Q: What chemical problem does this site on the minor tail protein pose?

A: Its strands and loops mix acidic side chains with arginines, tryptophans and small hydrophobic groups. A binder has to cover greasy surface without stranding the charges beside it. All structures and outcomes here are computed, with no experimental confirmation.

Q: The target is: MTVAYRLVGVDGSEWDLSDPASPVRLVSDPEGTDGPPRDAAWQENVNQGGSYYKGQQDKQNVVKMRLRFGGGRGFTADECVDAAAGFRRALGTGRDLAEFHVVDEEEQSDRWQWVRCLGYEGPSLARLRAVQYVGDTQVSLTSDSSYWSSDPLDQTWMSGNLTGHTITNAGDLAAWPQWEITGPTTSLKIGLGTDAVAIANLGPTDVLVVDTDPTCPRVHVNGDDAWAGAIGRQSWRVPAPAGESIAVSITGAAARARLVLPQQHWASIR

The starting nanobody, numbered sequentially rather than by an antibody scheme, is: QVQLQESGGGLVQAGGSLRLSCAASGSSDSFDRVGWYRQAPGKQREFVAISDYLQYPYAGSVKGRFTISRDNAKNTVYLQMNSLEPEDTAVYYCNVRRRRDSYWGQGTQVTVSA

Structure prediction before any mutation:
Amino acid sequence: MTVAYRLVGVDGSEWDLSDPASPVRLVSDPEGTDGPPRDAAWQENVNQGGSYYKGQQDKQNVVKMRLRFGGGRGFTADECVDAAAGFRRALGTGRDLAEFHVVDEEEQSDRWQWVRCLGYEGPSLARLRAVQYVGDTQVSLTSDSSYWSSDPLDQTWMSGNLTGHTITNAGDLAAWPQWEITGPTTSLKIGLGTDAVAIANLGPTDVLVVDTDPTCPRVHVNGDDAWAGAIGRQSWRVPAPAGESIAVSITGAAARARLVLPQQHWASIR
Amino acid sequence: QVQLQESGGGLVQAGGSLRLSCAASGSSDSFDRVGWYRQAPGKQREFVAISDYLQYPYAGSVKGRFTISRDNAKNTVYLQMNSLEPEDTAVYYCNVRRRRDSYWGQGTQVTVSA
């Protein structure tokens, strides 16, 4: 089997849920690894059977797991209880994010979602202590996203080499670039294709970080919120289209420009 | 083999500042994700700050006071801690990830006196 499931806890702990030597393991493949749930809208026929499809909305994804605690030779009761307690701490209370990873070793891919555990009843500690085994404990992890992330594209260009570049979005979804710009800058405009936003001049010690996603945009200079001062009321209109190449538009001057393109997929593999 | 060397901890008065450093050696590749965690005596380890490409999540208790940064040329991660409070007293751990590999530092003690 070439697919493994891993959790990175809110405390940074790492759990390989597919490792047969782990005291916390999946009983079966998790649910929620193949695209987001969807709500469809229908218009009911009043005088005839059936309905007309009117559209749909992708919902937050939920990963559902059935877990076994203990159940292998060589686990002491204390080891089982410690693992159950450690796993509970790794899930957190929903205030901080954990990561749920689907790893395909043969394709050398790692796709993940940021997740929260908003409720969890752990295994019977009395049974773990007494018989070193509890199976069929359920965990549900709610994602902050409908989609799976893979390694982003991350490109850096220096002064004198800012023009003539193209990027390719390997994802299934249109993606909004993030930028890190190091000053000094002069008449700088940045964007994709023919879309470009003018950036207020940066001094030689300034670092601008921009997320161009219109649903949750961010603009920071030297770590401070700088939205209005840096770009005013402008916004980007052109994302990187799914599965395609697009020209990078940089005009003017900057000491350094870094573009990071998130890549998102409908499914956890392929 | 990646080795992490944390530094910059120490004793500081409340309201003061410290800058923690985490230098990575034994690797020619950059890291996908770097982060800081802390553990106070008698408490579980908790998240402080992460640098994940151009995303910089912070724990709510440190947002606005702490800043994570990195210098890729020096393969070094920093945590600037301002307006320190006694509740920030803990051992601070550096964590770096490259693909599926994860590495932890030994920790550096930060003590904030009233």

The first round is D52Y, in the binder's CDR2, where the aspartate only grazes the target's W114. What happens?

A: Predicted affinity increases, and this becomes the running best. The pose shifts, and Y52 rests against the target's W112. An aromatic ring probably suits that tryptophan surface better than a carboxylate does.

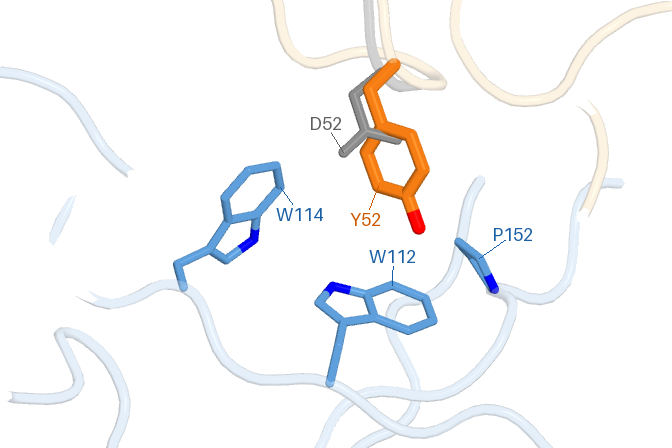
D52Y near target W112, W114 and P152, with the old side chain gray, the new one orange and target residues blue. In every panel, a dashed line is a polar contact in that particular model; a bond that most other predictions lack is treated as absent in the text.

Q: Next is Y52E+L54G. Y52 contacts the target's W112, while L54, also in CDR2, lies against target Q178, W179, E180 and V260 and hydrogen-bonds through its backbone to R218.

A: The pair scores far below the running best and is dropped. No reliable pose emerges. Losing two hydrophobic side chains is a plausible cause, though their shares cannot be separated.

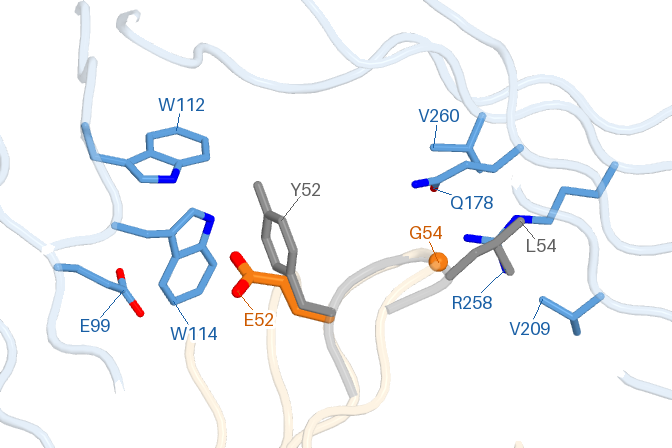
Y52E+L54G overlaid on the earlier pose, with target W112, W114, Q178 and V260.

Q: What about P57I+R100K? P57 in CDR2 has no consistent contact. R100 in CDR3 pairs with the target's E105, touches its V103 and sits near its like-charged R6.

A: This is computed to be favorable, and both substitutions carry forward. I57 reaches the target's W114, and K100 keeps only the E105 salt bridge. The binder's R33 and F47 also gain packing against target E99 and D96, respectively. Either added hydrophobic contact or reduced repulsion could be responsible.

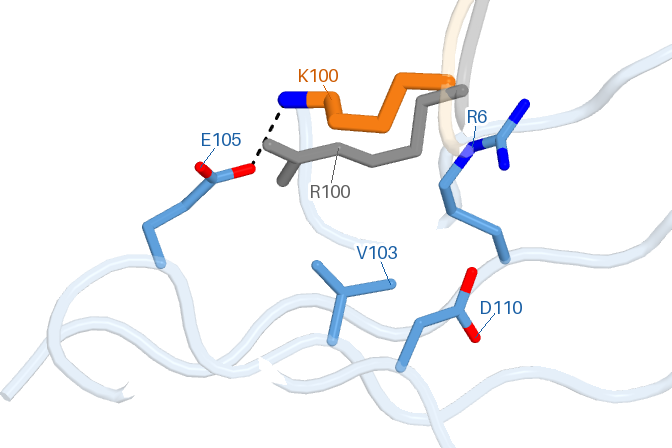
R100K with target R6, V103, E105 and D110.

Q: And Y52W+Y53F? Y52 sits on the target's W112, and its CDR2 neighbor Y53 covers target P152, D154 and V260.

A: Predicted affinity decreases, so both tyrosines stay. W52 touches the target's W112 and P152, while F53 keeps P152 and D154 but loses V260. Aromatic character alone seems insufficient, although either substitution could be at fault.

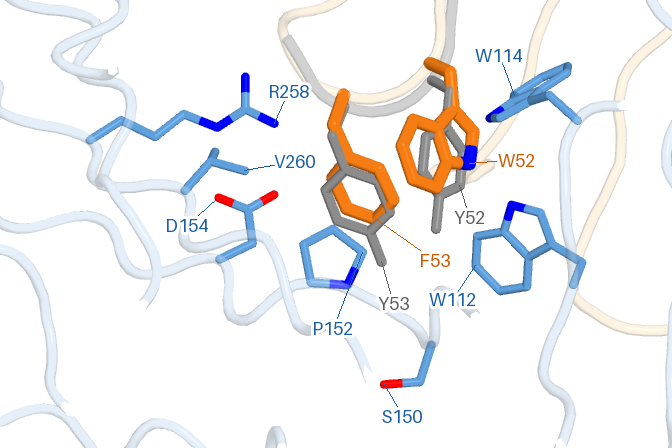
Y52W+Y53F with target W112, P152, D154 and V260.

Q: Then comes V34A+K100R. V34 in CDR1 makes no lasting target contact, and K100 pairs with the target's E105.

A: It scores above the running best and replaces it. A34 makes no lasting contact either. The restored R100 bridges to both D16 and E105 on the target, despite nearby R6, and the binder's Y52 adds target W114. Arginine's broad charged group may suit two acids, but an indirect effect of A34 is also possible.

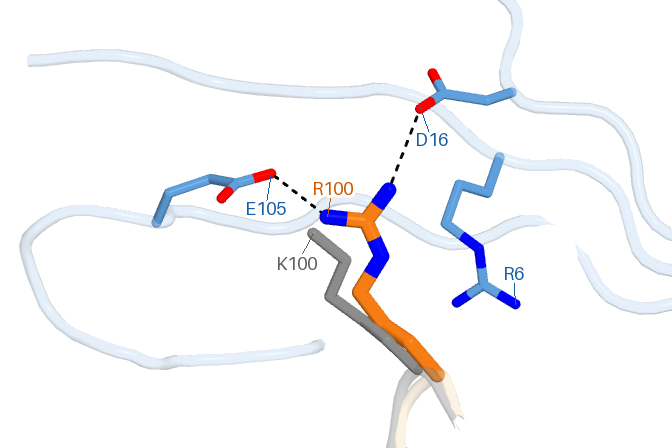
K100R with target R6, D16 and E105.

Q: How does Y53G+L54Q fare? Y53 covers the target's P152, D154 and V260, and L54 meets its Q178, W179, E180 and V260.

A: Predicted affinity decreases sharply, and the variant is discarded. It has no dependable pose. Removing a ring and making its neighbor polar probably strips away much of this loop's packing.

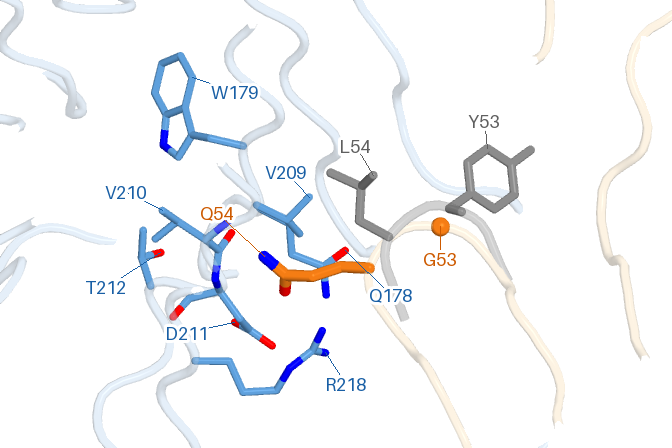
Y53G+L54Q overlaid on the earlier pose, with target Q178, W179, V209 and R218.

Q: What does Y52S do, with the tyrosine now touching the target's W112 and W114?

A: It is computed to be unfavorable, so Y52 remains. S52 holds no steady contact, and the binder's R33 loses its packing against target E99. Serine is presumably too short to span the tryptophans.

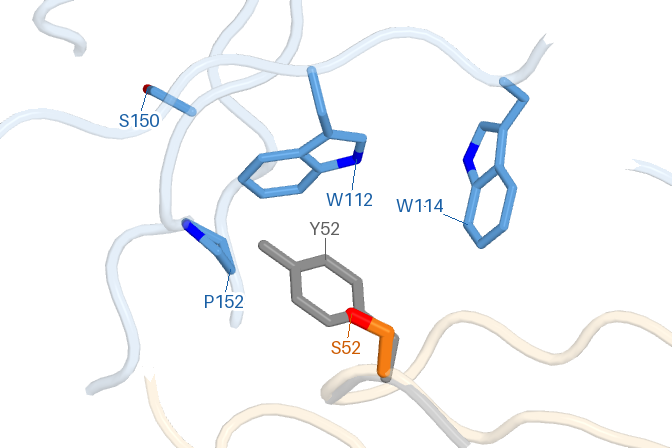
Y52S with target W112, W114, S150 and P152.

Q: And L54W, replacing the leucine that lies against the target's Q178, W179, E180 and V260?

A: That scores far below the running best and is not kept. W54 lies against target P152 and P262 instead. The binder's I50 and Q55 gain contacts with target W114, but its Y53 loses target D154. The indole appears too bulky for the leucine's niche, and the new contacts do not compensate.

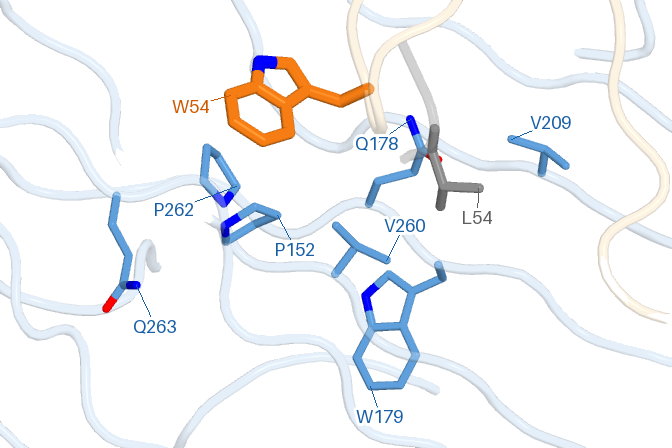
L54W with target P152, Q178, W179, V260 and P262.

Q: Consider Y53W+R97K. Y53 touches the target's P152, D154 and V260. R97, in CDR3, rests on the target's V8 and forms a salt bridge with its E99.

A: Predicted affinity decreases, and neither is retained. W53 trades target D154 for D151, and K97 pairs with target E14 instead. The binder's Y56 gains target R218, while its R33 and I57 lose packing on target E99 and L97, respectively. Keeping the ring and the charge apparently does not preserve the fit, though neither substitution is isolated.

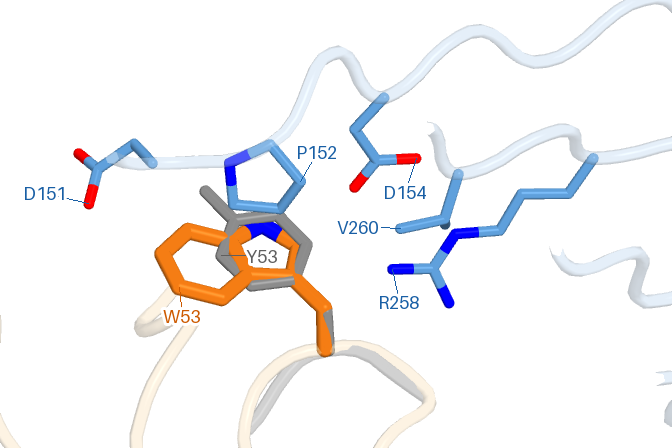
Y53W with target D151, P152, D154 and V260.

Q: What of R33S, in CDR1? The arginine both lies against the target's E99 and forms a salt bridge with it.

A: The substitution scores below the running best, so R33 stays. S33 has no persistent contact, probably because it lacks the reach and charge to engage that glutamate.

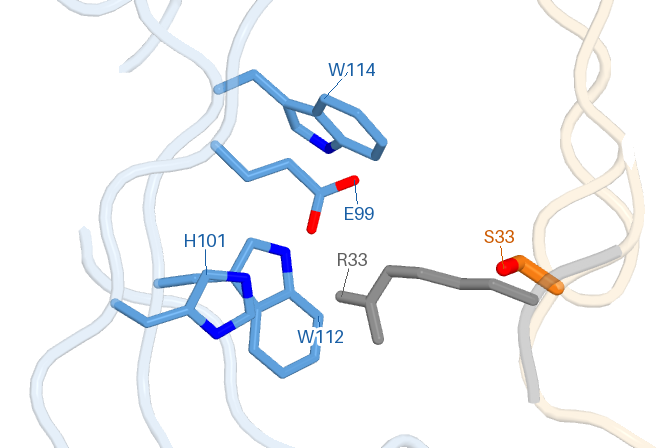
R33S with target E99, H101, W112 and W114.

Q: Next is Y52Q+R97Y. Y52 spans the target's W112 and W114, and R97 engages its V8 and E99.

A: This is computed to be strongly unfavorable and is set aside. Q52 only brushes target E99, W112 and W114, and Y97 scarcely reaches target E14. The binder's R33 also loses packing on E99. Giving up aromatic packing and a salt bridge together likely explains the drop.

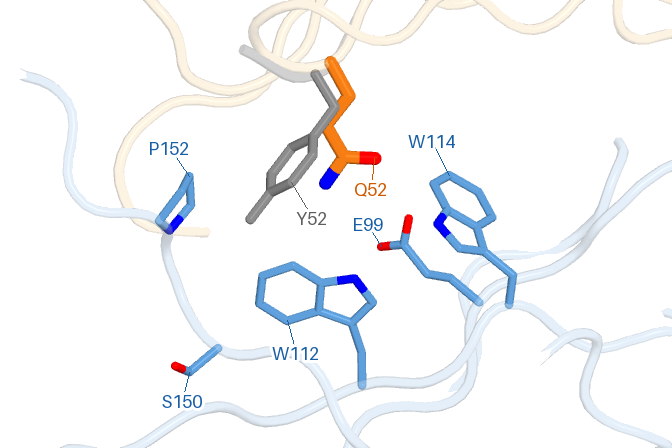
Y52Q with target E99, W112, W114 and P152.

Q: What about R97M alone, again replacing the arginine at the target's V8 and E99?

A: Predicted affinity decreases, and R97 is retained. M97 leans on target E14, while the binder's Y52 swaps target W114 for P152. Methionine is long but uncharged, which suggests the E99 salt bridge matters.

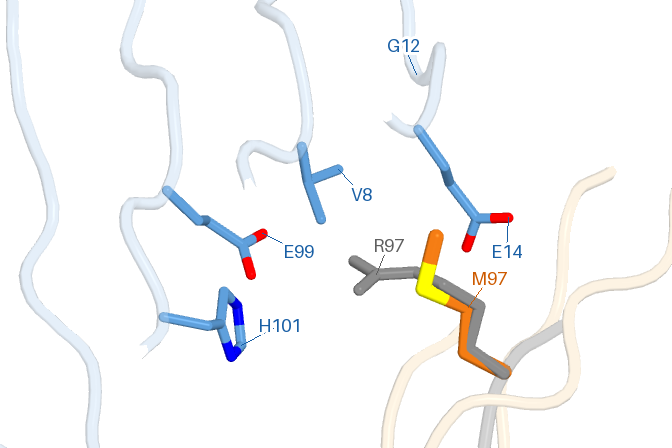
R97M with target V8, E14, E99 and H101.

Q: And L54Y+S102G? L54 meets the target's Q178, W179, E180 and V260, and S102 in CDR3 hydrogen-bonds to its E14.

A: The pair scores far below the running best and is dropped. Y54 touches only target Q178 and V209, and G102 hardly meets E14. The binder's Y56 and R100 gain target R218 and V103, respectively, but its Y53 loses target D154. A ring at 54 again seems a poor fit, though the lost hydrogen bond may contribute.

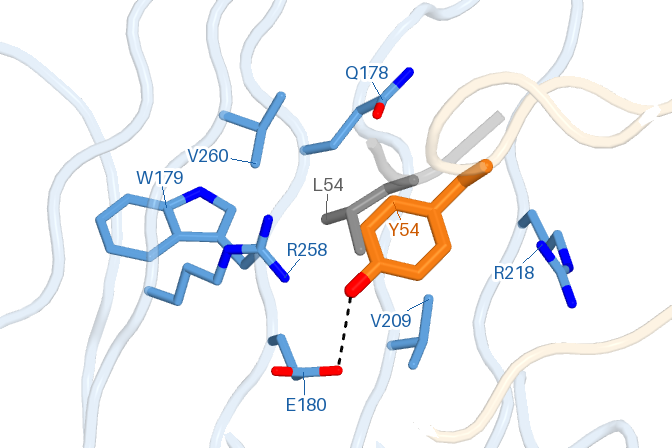
L54Y with target Q178, W179, V209 and V260.

Q: How about I57L, where the isoleucine touches the target's L97 and W114?

A: It scores about level with the running best, which keeps I57. L57 holds target W114 but not L97, suggesting that either branched side chain serves.

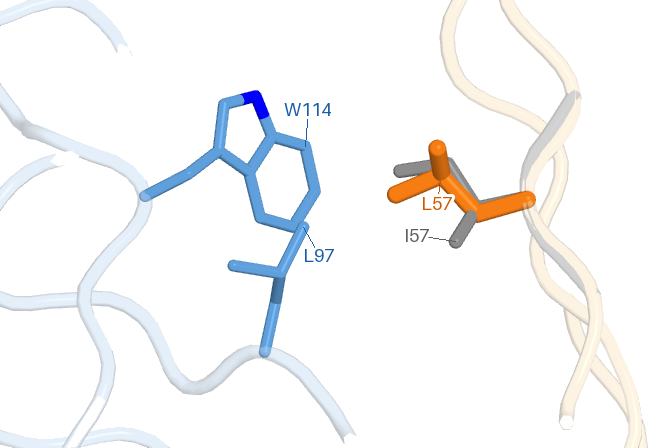
I57L with target L97 and W114.

Q: Which design comes out best overall?

A: The one from round five, carrying V34A+D52Y+P57I, with R100 restored. It scores far above the start and has a confidently predicted interface.

Its sequence is: QVQLQESGGGLVQAGGSLRLSCAASGSSDSFDRAGWYRQAPGKQREFVAISYYLQYIYAGSVKGRFTISRDNAKNTVYLQMNSLEPEDTAVYYCNVRRRRDSYWGQGTQVTVSA

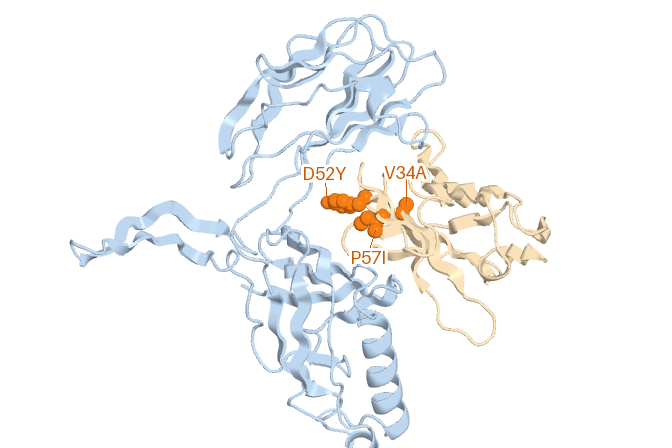
The final complex, with the target pale blue, the binder pale orange and side chains that differ from the start as orange spheres.

Q: What does this target want from a binder?

A: The predictions favor a closely fitted CDR2: tyrosine at 52 on the target's W112 and W114, leucine at 54 against its Q178, W179, E180 and V260, and isoleucine or leucine at 57 on its W114. Tyrosine at 53 covers target P152, D154 and V260, though it is only ever varied alongside another substitution.

They also favor arginines at binder positions 33 and 97, paired with the target's E99. The binder's R100, bridging target D16 and E105, and its S102, bonded to target E14, belong to the best design but are not tested alone. The changes to avoid are small or charged residues at 52, bulky rings at 54, and neutral replacements for the arginines facing the target's E99.